# A nanobody against a CBS domain surface

This site posed a problem of mixed chemistry: a binder had to cover nonpolar side chains, offer partners to exposed backbone groups, and accommodate an edge where arginine lay close to aspartate. The target was a CBS domain-containing protein from Streptosporangiaceae, possibly a single domain of it, and the binder was a nanobody. Every structure and effect on binding described here is a model's prediction, and none was measured.

Target sequence: MQVKDVMGTVAIAVRQNASFAELVATMRRFKVGAVAVIDADRRPVGVVSEDDLLLKEIGDHRHGAALLQSRKRREEQHKAAGAFAGQIMTSPAITVTAGTPVREAARLMHAHRIKQLPVIDAMTGKIVGTVHQGDLLKIFQ

Starting nanobody: EVQLVESGGGLVQAGESLRLSCAASGSTSGIIMMGWYRQPPGKQREGVAAIYISGVKGYAESVKGRFAISKANAKNTVYLQMNSLRPEDTAVYYCKVWSVRGDYWGQGTQVTVSS

Predicted complex (target, then binder):
């Protein structure tokens, strides 16, 4: 069984400058726990998970009192928010092809502690789909 | 910045083999893919082979079964073993690295395959 047998036909991805809101909306719309991050040529550079978003949100709350005492720190965090997906993503991207065996995709997800792999055309590097941890459960039906 | 050093090109007869190598140095932690492109005389540059950090490999149809791409552990060096060479494989071969910061190209090495 290969990745093409279990993957969706829609690549679930955002650009590197995607905001927190865009990441949440994408995850809600497609009912996924992770999204690929692509460059201007639609090639995957990383992945953002719900866990990545939660850790960023928790970290910002923990720094709330410190931000009141450090205006410079708040300004630095505010300036960095413009390329949100690219700043919090797990990078570099771990990618597979449509012909990758499902067992190898599962091994990569486990080894790298990730729930989603971008599926690419190996010669162009361009995303053609995504495979998610939930998709792999289909092999146990 | 990624810097690329290619070697292994040359002149060979049809049916012979060559091995190209490309060593990457500099800011290598963001490398996603290392691979080879070629530009035949009078033609546009075309993809030949690629290897990703996951171990996934890709080949152009014209070289499948004849060429093999590999990567040296912890050296950021990619190799292209070119077997059963044909005159149509004559080209300048370019190493390419794709990283999170963009693409980097080698200067190219000439491969010439005579009949």
């Amino acid at each position: 069984m290969q990745v093409k047998d279990v993957m969706g036909t829609v690549a679930i991805a955002v650009r590197q400058n995607a905001s927190f809101a865009e990441l949440v909306a994408t995850m809600r719309r497609f009912k996924v726990g992770a999204v690929a991050v692509i460059d201007a040529d639609r090639r995957p550079v990383g992945v953002v998970s719900e866990d990545d978003l939660l850790l960023k949100e928790i970290g910002d709350h923990r720094h709330g009192a410190a931000l009141l005492q450090s205006r410079k720190r708040r300004e630095e965090q505010h300036k960095a928010a413009g390329a949100f997906a690219g700043q919090i993503m797990t990078s570099p991207a771990i990618t597979v092809t449509a012909g990758t065996p499902v067992r190898e995709a599962a091994r990569l997800m486990h080894a790298h502690r990730i729930k989603q792999l971008p599926v690419i055309d190996a010669m162009t590097g361009k995303i053609v789909g995504t495979v998610h941890q939930g998709d792999l459960l289909k092999i146990f039906q | 910045e990624v810097q690329l050093v290619e070697s292994g090109g040359g002149l060979v007869q049809a049916g012979e083999s060559l091995r190209l190598s490309c060593a990457a140095s500099g800011s290598t932690s963001g490398i996603i893919m290392m691979g080879w492109y070629r530009q035949p005389p009078g033609k546009q540059r075309e993809g030949v082979a690629a290897i990703y950090i996951s171990g996934v490999k890709g080949y152009a149809e014209s070289v499948k079964g004849r060429f093999a791409i590999s990567k040296a552990n912890a050296k950021n060096t990619v190799y292209l073993q070119m077997n059963s060479l044909r005159p149509e494989d004559t080209a300048v071969y370019y190493c390419k690295v794709w990283s999170v910061r963009g693409d980097y190209w080698g200067q190219g090495t000439q491969v010439t395959v005579s009949s």

Residues are numbered sequentially along each chain, not by an antibody scheme. Each trial changed the nanobody and was compared with the parent sequence, the best design up to that point.

## CDR2 against the target's loops

The first trial, I53P, replaced a CDR2 isoleucine that rested against the target's Pro92 and Ile94. Predicted affinity fell sharply. The variant could not be placed reliably, perhaps because proline restricts the backbone and has less nonpolar reach.

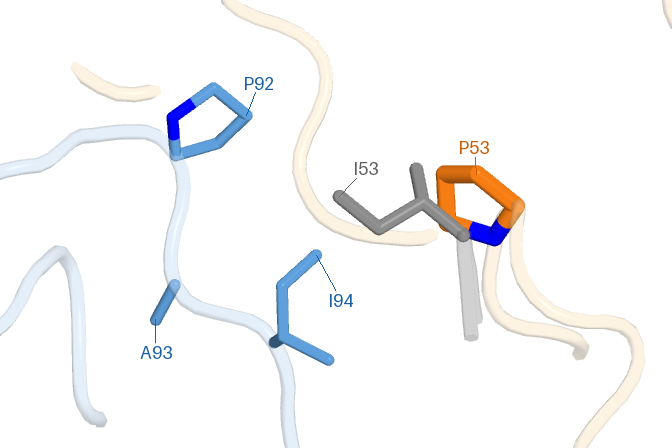
I53P overlaid on the parent's pose near Pro92 and Ile94, with the old side chain gray, the new one orange and target residues blue. The close-ups each come from a single predicted structure, whose polar contacts are dashed; the text follows the consensus of the predictions, so the two can differ.

In S54D + G58L, the outgoing serine had hydrogen-bonded to the backbone of target Thr95 and touched Leu108, while the glycine grazed target Ala122 and Met123. The modelled interaction got much weaker. No dependable arrangement emerged; a charge beside leucine or added bulk at position 58 could each have been responsible.

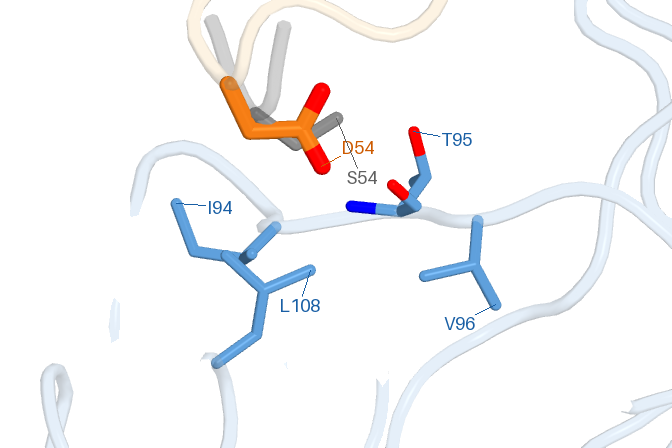
S54D overlaid on the parent's pose, with target Thr95 and Leu108.

G58M altered only that glycine at the fringe of target Ala122 and Met123. It was predicted to destabilize the complex severely. With the binding geometry now uncertain, I could only infer that the position lacked room for a large side chain or needed glycine's backbone freedom.

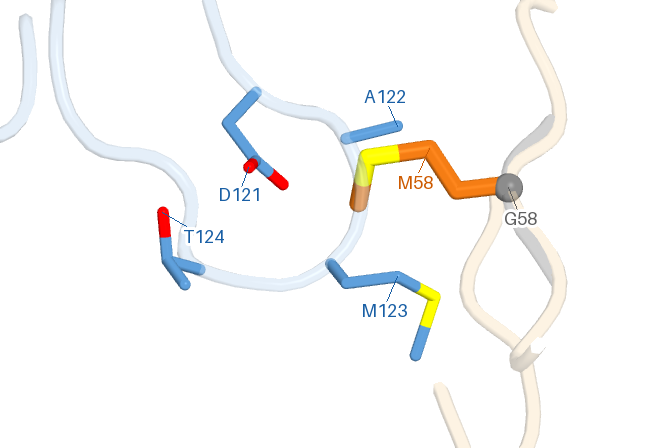
G58M overlaid on the parent's pose beside target Ala122 and Met123.

## The target's Ala122 and Arg43 regions

The nanobody's Tyr52 lay against target Ile120 and Ala122 and hydrogen-bonded to the Ala122 backbone. Y52F removed just its hydroxyl, and predicted affinity dropped steeply. The model no longer settled on a complex, suggesting that the ring needed its polar anchor.

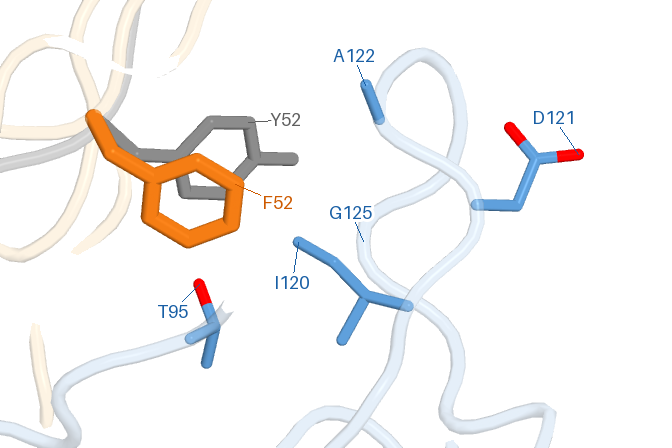
Y52F overlaid on the parent's pose near target Ile120 and Ala122.

Y52S + K96R shortened the same tyrosine and replaced a CDR3 lysine that sat near the like charge of target Arg43. The pair was predicted to diminish binding greatly. No trustworthy contacts could be assigned. Serine was probably too short to put its hydroxyl where tyrosine's had been, and arginine kept the positive charge, but their effects were not separated.

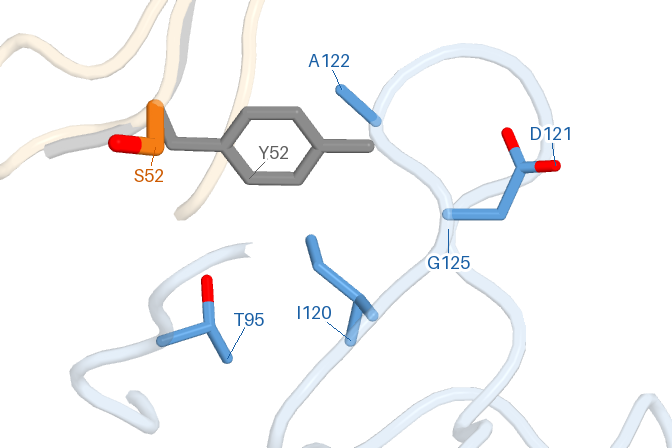
Y52S overlaid on the parent's pose, with target Ile120 and Ala122.

Y52M put a flexible thioether in place of the ring next to target Ile120 and Ala122. The modelled interaction became far weaker. The docking was unresolved, plausibly because methionine offers nonpolar surface but no side-chain hydrogen-bond donor.

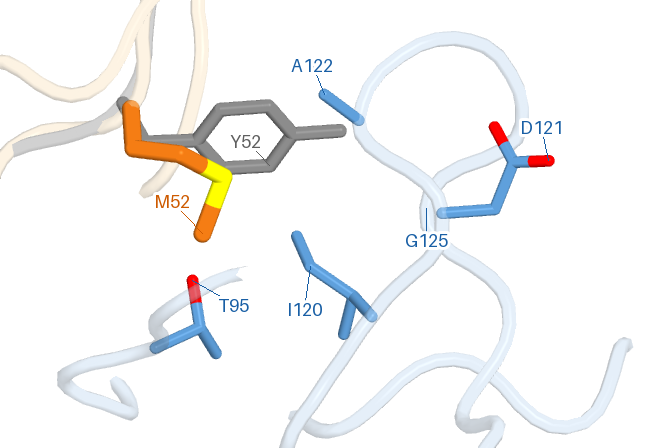
Y52M overlaid on the parent's pose beside target Ile120 and Ala122.

In CDR3, D103W replaced an aspartate that formed a salt bridge with target Arg43, although it also lay near the like charge of target Asp41. Predicted affinity fell a long way. The variant had no well-defined binding mode, so losing the salt bridge, or adding bulk, presumably outweighed any relief from repulsion.

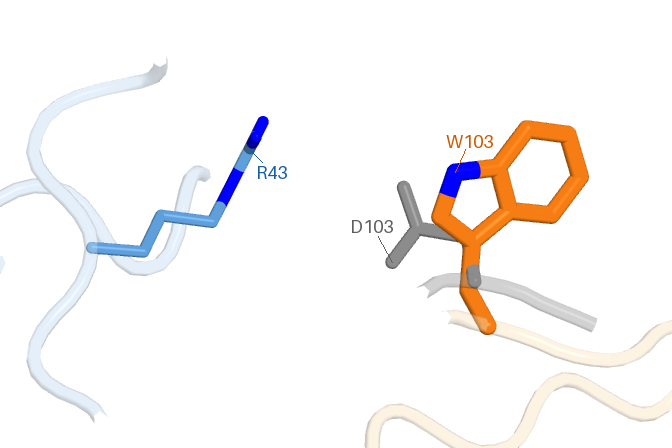
D103W shown with target Arg43.

Y52R exchanged the tyrosine at target Ile120 and Ala122 for a long, cationic side chain. This was predicted to destabilize the complex greatly. Its placement was uncertain; arginine can donate hydrogen bonds, but its charge may have been costly against a nonpolar patch.

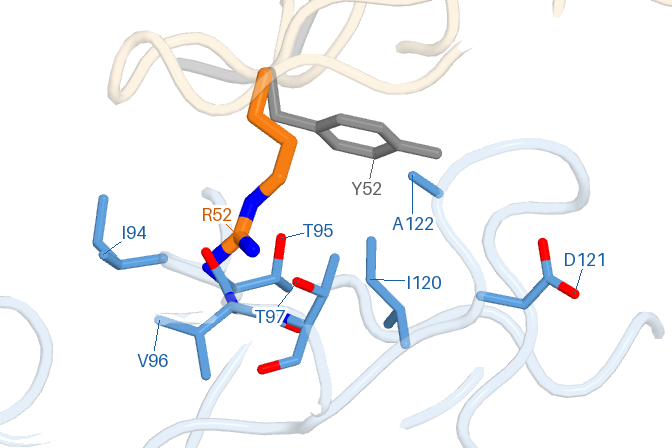
Y52R overlaid on the parent's pose near target Thr95, Ile120 and Ala122.

Y52E brought the opposite charge to the tyrosine's place by the target's Ala122 backbone, and the modelled interaction weakened drastically. No convincing complex resulted. A carboxylate probably could neither cover target Ile120 well nor donate to a backbone carbonyl.

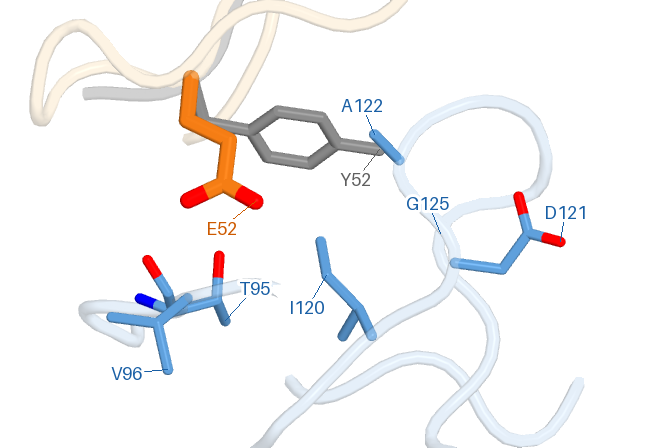
Y52E overlaid on the parent's pose, with target Ile120, Asp121 and Ala122.

## CDR3 along the charged edge

W98R + R101N replaced a tryptophan lying against target Arg43 and Pro44, along with an arginine that had no lasting target contact. The pair was predicted to boost binding and became the parent sequence. The new Arg98 leaned on target Arg43 despite their like charges and hydrogen-bonded to the backbone of Arg43 and Pro44. The nanobody's Asn101 made no consistent contact, while its Val56 gained one with target Thr97. The backbone bonds may have helped, and removing the charge at position 101 may have offset the new one, but neither change was tested alone.

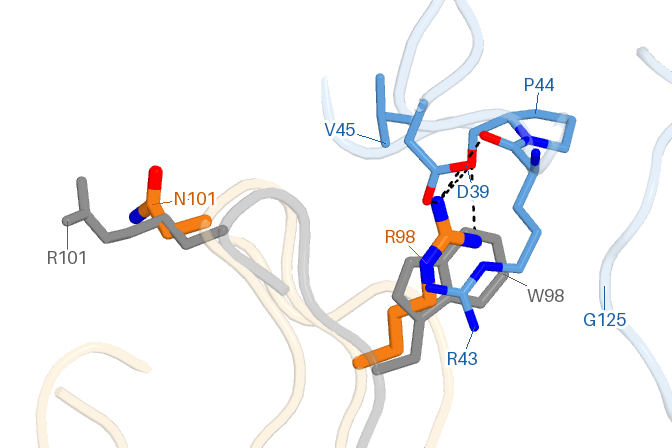
W98R + R101N, with target Asp39, Arg43 and Pro44.

G58S + R98D altered the glycine skimming target Ala122 and Met123 and the arginine bonded to the target's Arg43 and Pro44 backbone. Predicted affinity plunged. The model could not position this variant with confidence. Aspartate might have attracted target Arg43, but it was short and Asp39 was also nearby on the target; the loss of glycine could equally have been the cause.

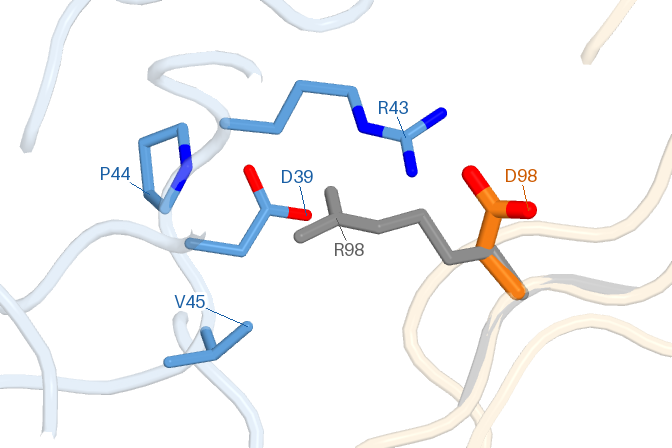
R98D overlaid on the parent's pose near target Asp39 and Arg43.

R98F alone swapped that arginine, with its backbone bonds at target Arg43 and Pro44, for an aromatic ring. It was predicted to diminish binding severely. No reliable interface remained to inspect. Tryptophan had been accommodated here, so phenylalanine's complete lack of polar groups seemed a likelier reason than aromaticity.

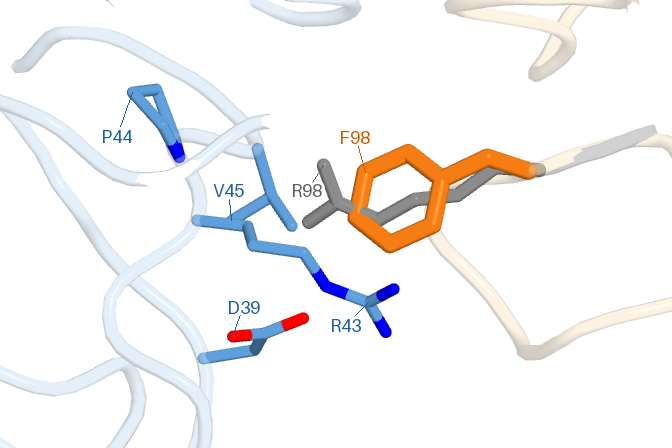
R98F overlaid on the parent's pose beside target Arg43 and Pro44.

## Around the Pro92, Arg43 and Ala122 patches

G30S + Y52R combined a change to a CDR1 glycine that brushed target Pro92 with replacement of the tyrosine at target Ile120 and Ala122. The modelled interaction got very much weaker. The orientation was again undetermined, and because Y52R had done as much alone, the trial said little about serine.

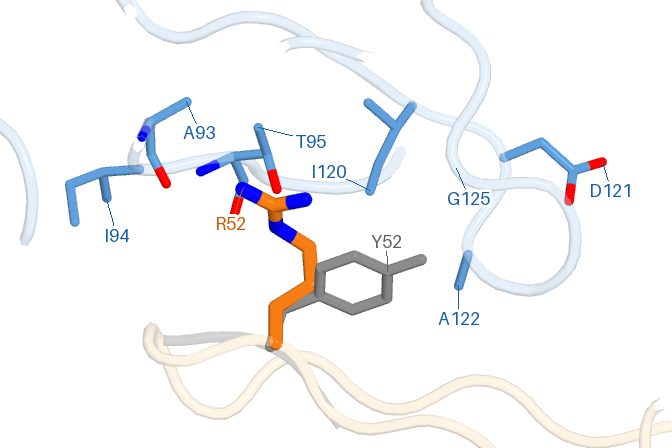
Y52R overlaid on the parent's pose, with target Ile94, Ile120 and Ala122.

G30A added only a methyl group to the glycine near target Pro92. Predicted affinity was essentially unchanged, and the change was not kept. Alanine made the same glancing contact, consistent with a position on the rim.

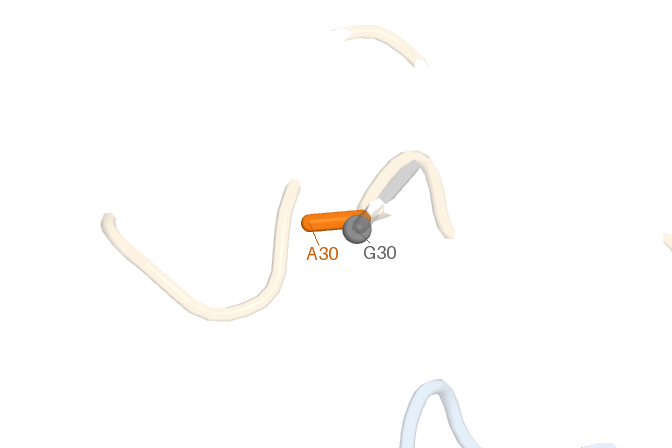
G30A, with no target residue close enough to be drawn.

R98Q replaced the arginine that bonded to the target's Arg43 and Pro44 backbone while sitting near Arg43's positive charge. It was predicted to stabilize the complex and was carried into the parent sequence. Glutamine still rested against target Arg43, but the backbone bonds and the like-charge pairing were both gone. Relief from repulsion apparently mattered more than those bonds, and a neutral, polar side chain seemed to suit this edge best.

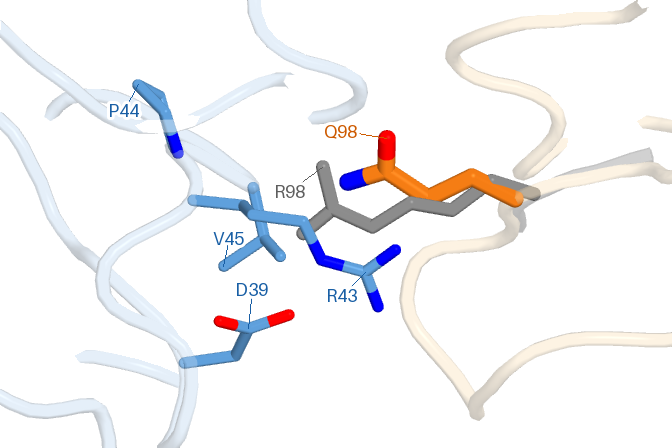
R98Q, with target Asp39, Arg43 and Pro44.

I32L + D103F changed a CDR1 isoleucine nestled against target Val45 and Pro92, together with the aspartate paired with target Arg43. Predicted affinity fell heavily. The complex was too uncertain to read. The result echoed D103W and so pointed toward the lost salt bridge, though leucine's different branching could have contributed.

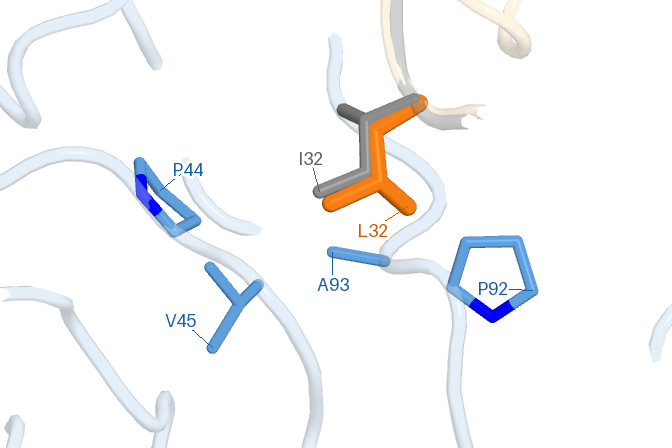
I32L overlaid on the parent's pose near target Val45 and Pro92.

Y52W + G55D enlarged the aromatic residue at target Ile120 and Ala122 and replaced a CDR2 glycine that had no persistent target contact. The modelled interaction got weaker, and the pair was dropped. Tryptophan nevertheless kept tyrosine's contacts, including the hydrogen bond to the Ala122 backbone, and also reached target Gly125; the nanobody's Asp55 made no regular contact. A ring bearing a donor thus seemed able to hold the arrangement. The contacts did not explain the decline, which could have come from either change.

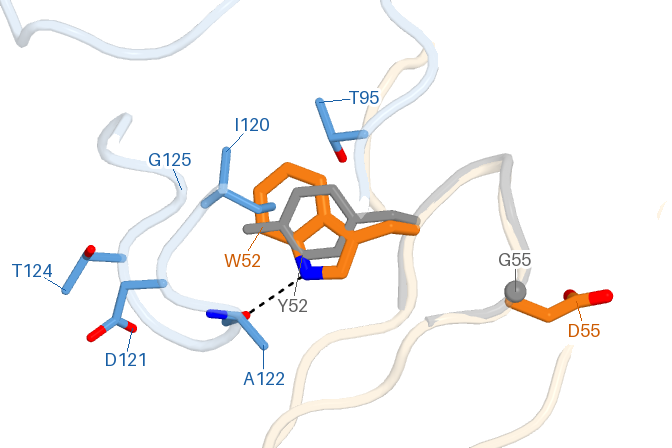
Y52W + G55D, with target Ile120, Ala122 and Gly125.

Y59F removed the hydroxyl from a CDR2 tyrosine that only lightly touched target Met123. The modelled interaction held about level, so the parent sequence was retained. Phenylalanine made the same faint contact, suggesting that this hydroxyl, unlike that of the nanobody's Tyr52, contributed little.

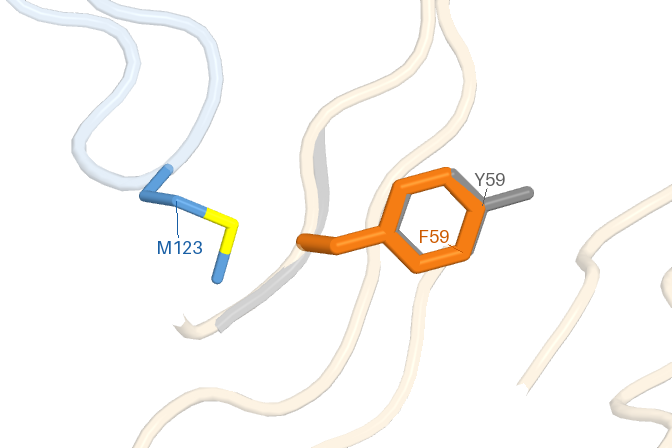
Y59F beside target Met123.

## What this target wants from a binder

The best design carried W98Q + R101N relative to the start. Its predicted affinity was far higher, and its interface was modelled with confidence.

Final nanobody: EVQLVESGGGLVQAGESLRLSCAASGSTSGIIMMGWYRQPPGKQREGVAAIYISGVKGYAESVKGRFAISKANAKNTVYLQMNSLRPEDTAVYYCKVQSVNGDYWGQGTQVTVSS

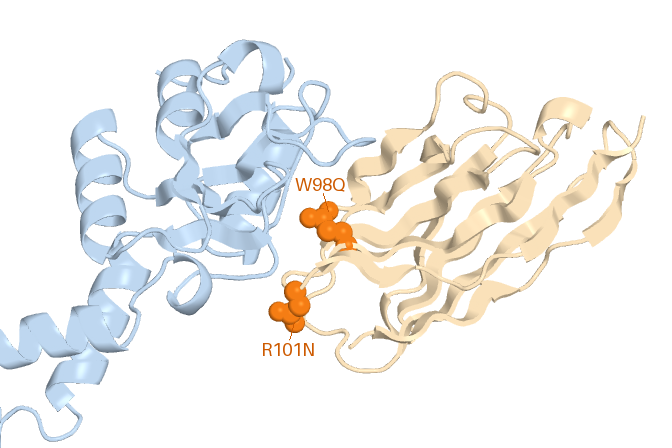
The whole final complex, with the target pale blue, the binder pale orange and side chains that differ from the start as orange spheres.

The predictions favored an aromatic hydrogen-bond donor at binder position 52, preferably tyrosine, covering target Ile120 and reaching the Ala122 backbone. They favored keeping the binder's nonpolar Ile53 against target Pro92 and Ile94. The binder's Ile32 and Val100 also covered target Pro92, its small, polar Ser54 met the target's Thr95 backbone, and its Val56 touched target Thr97, although none of these was varied alone.

Beside target Arg43, the predictions favored a neutral, polar glutamine at binder position 98 and an aspartate at 103 for the salt bridge. They disfavored phenylalanine at 98, aromatic replacements at 103, proline at 53, bulk in place of the binder's Gly58, and charged or donor-free side chains at 52. Conservative changes at the binder's rim positions 30 and 59 were tolerated but brought no predicted gain.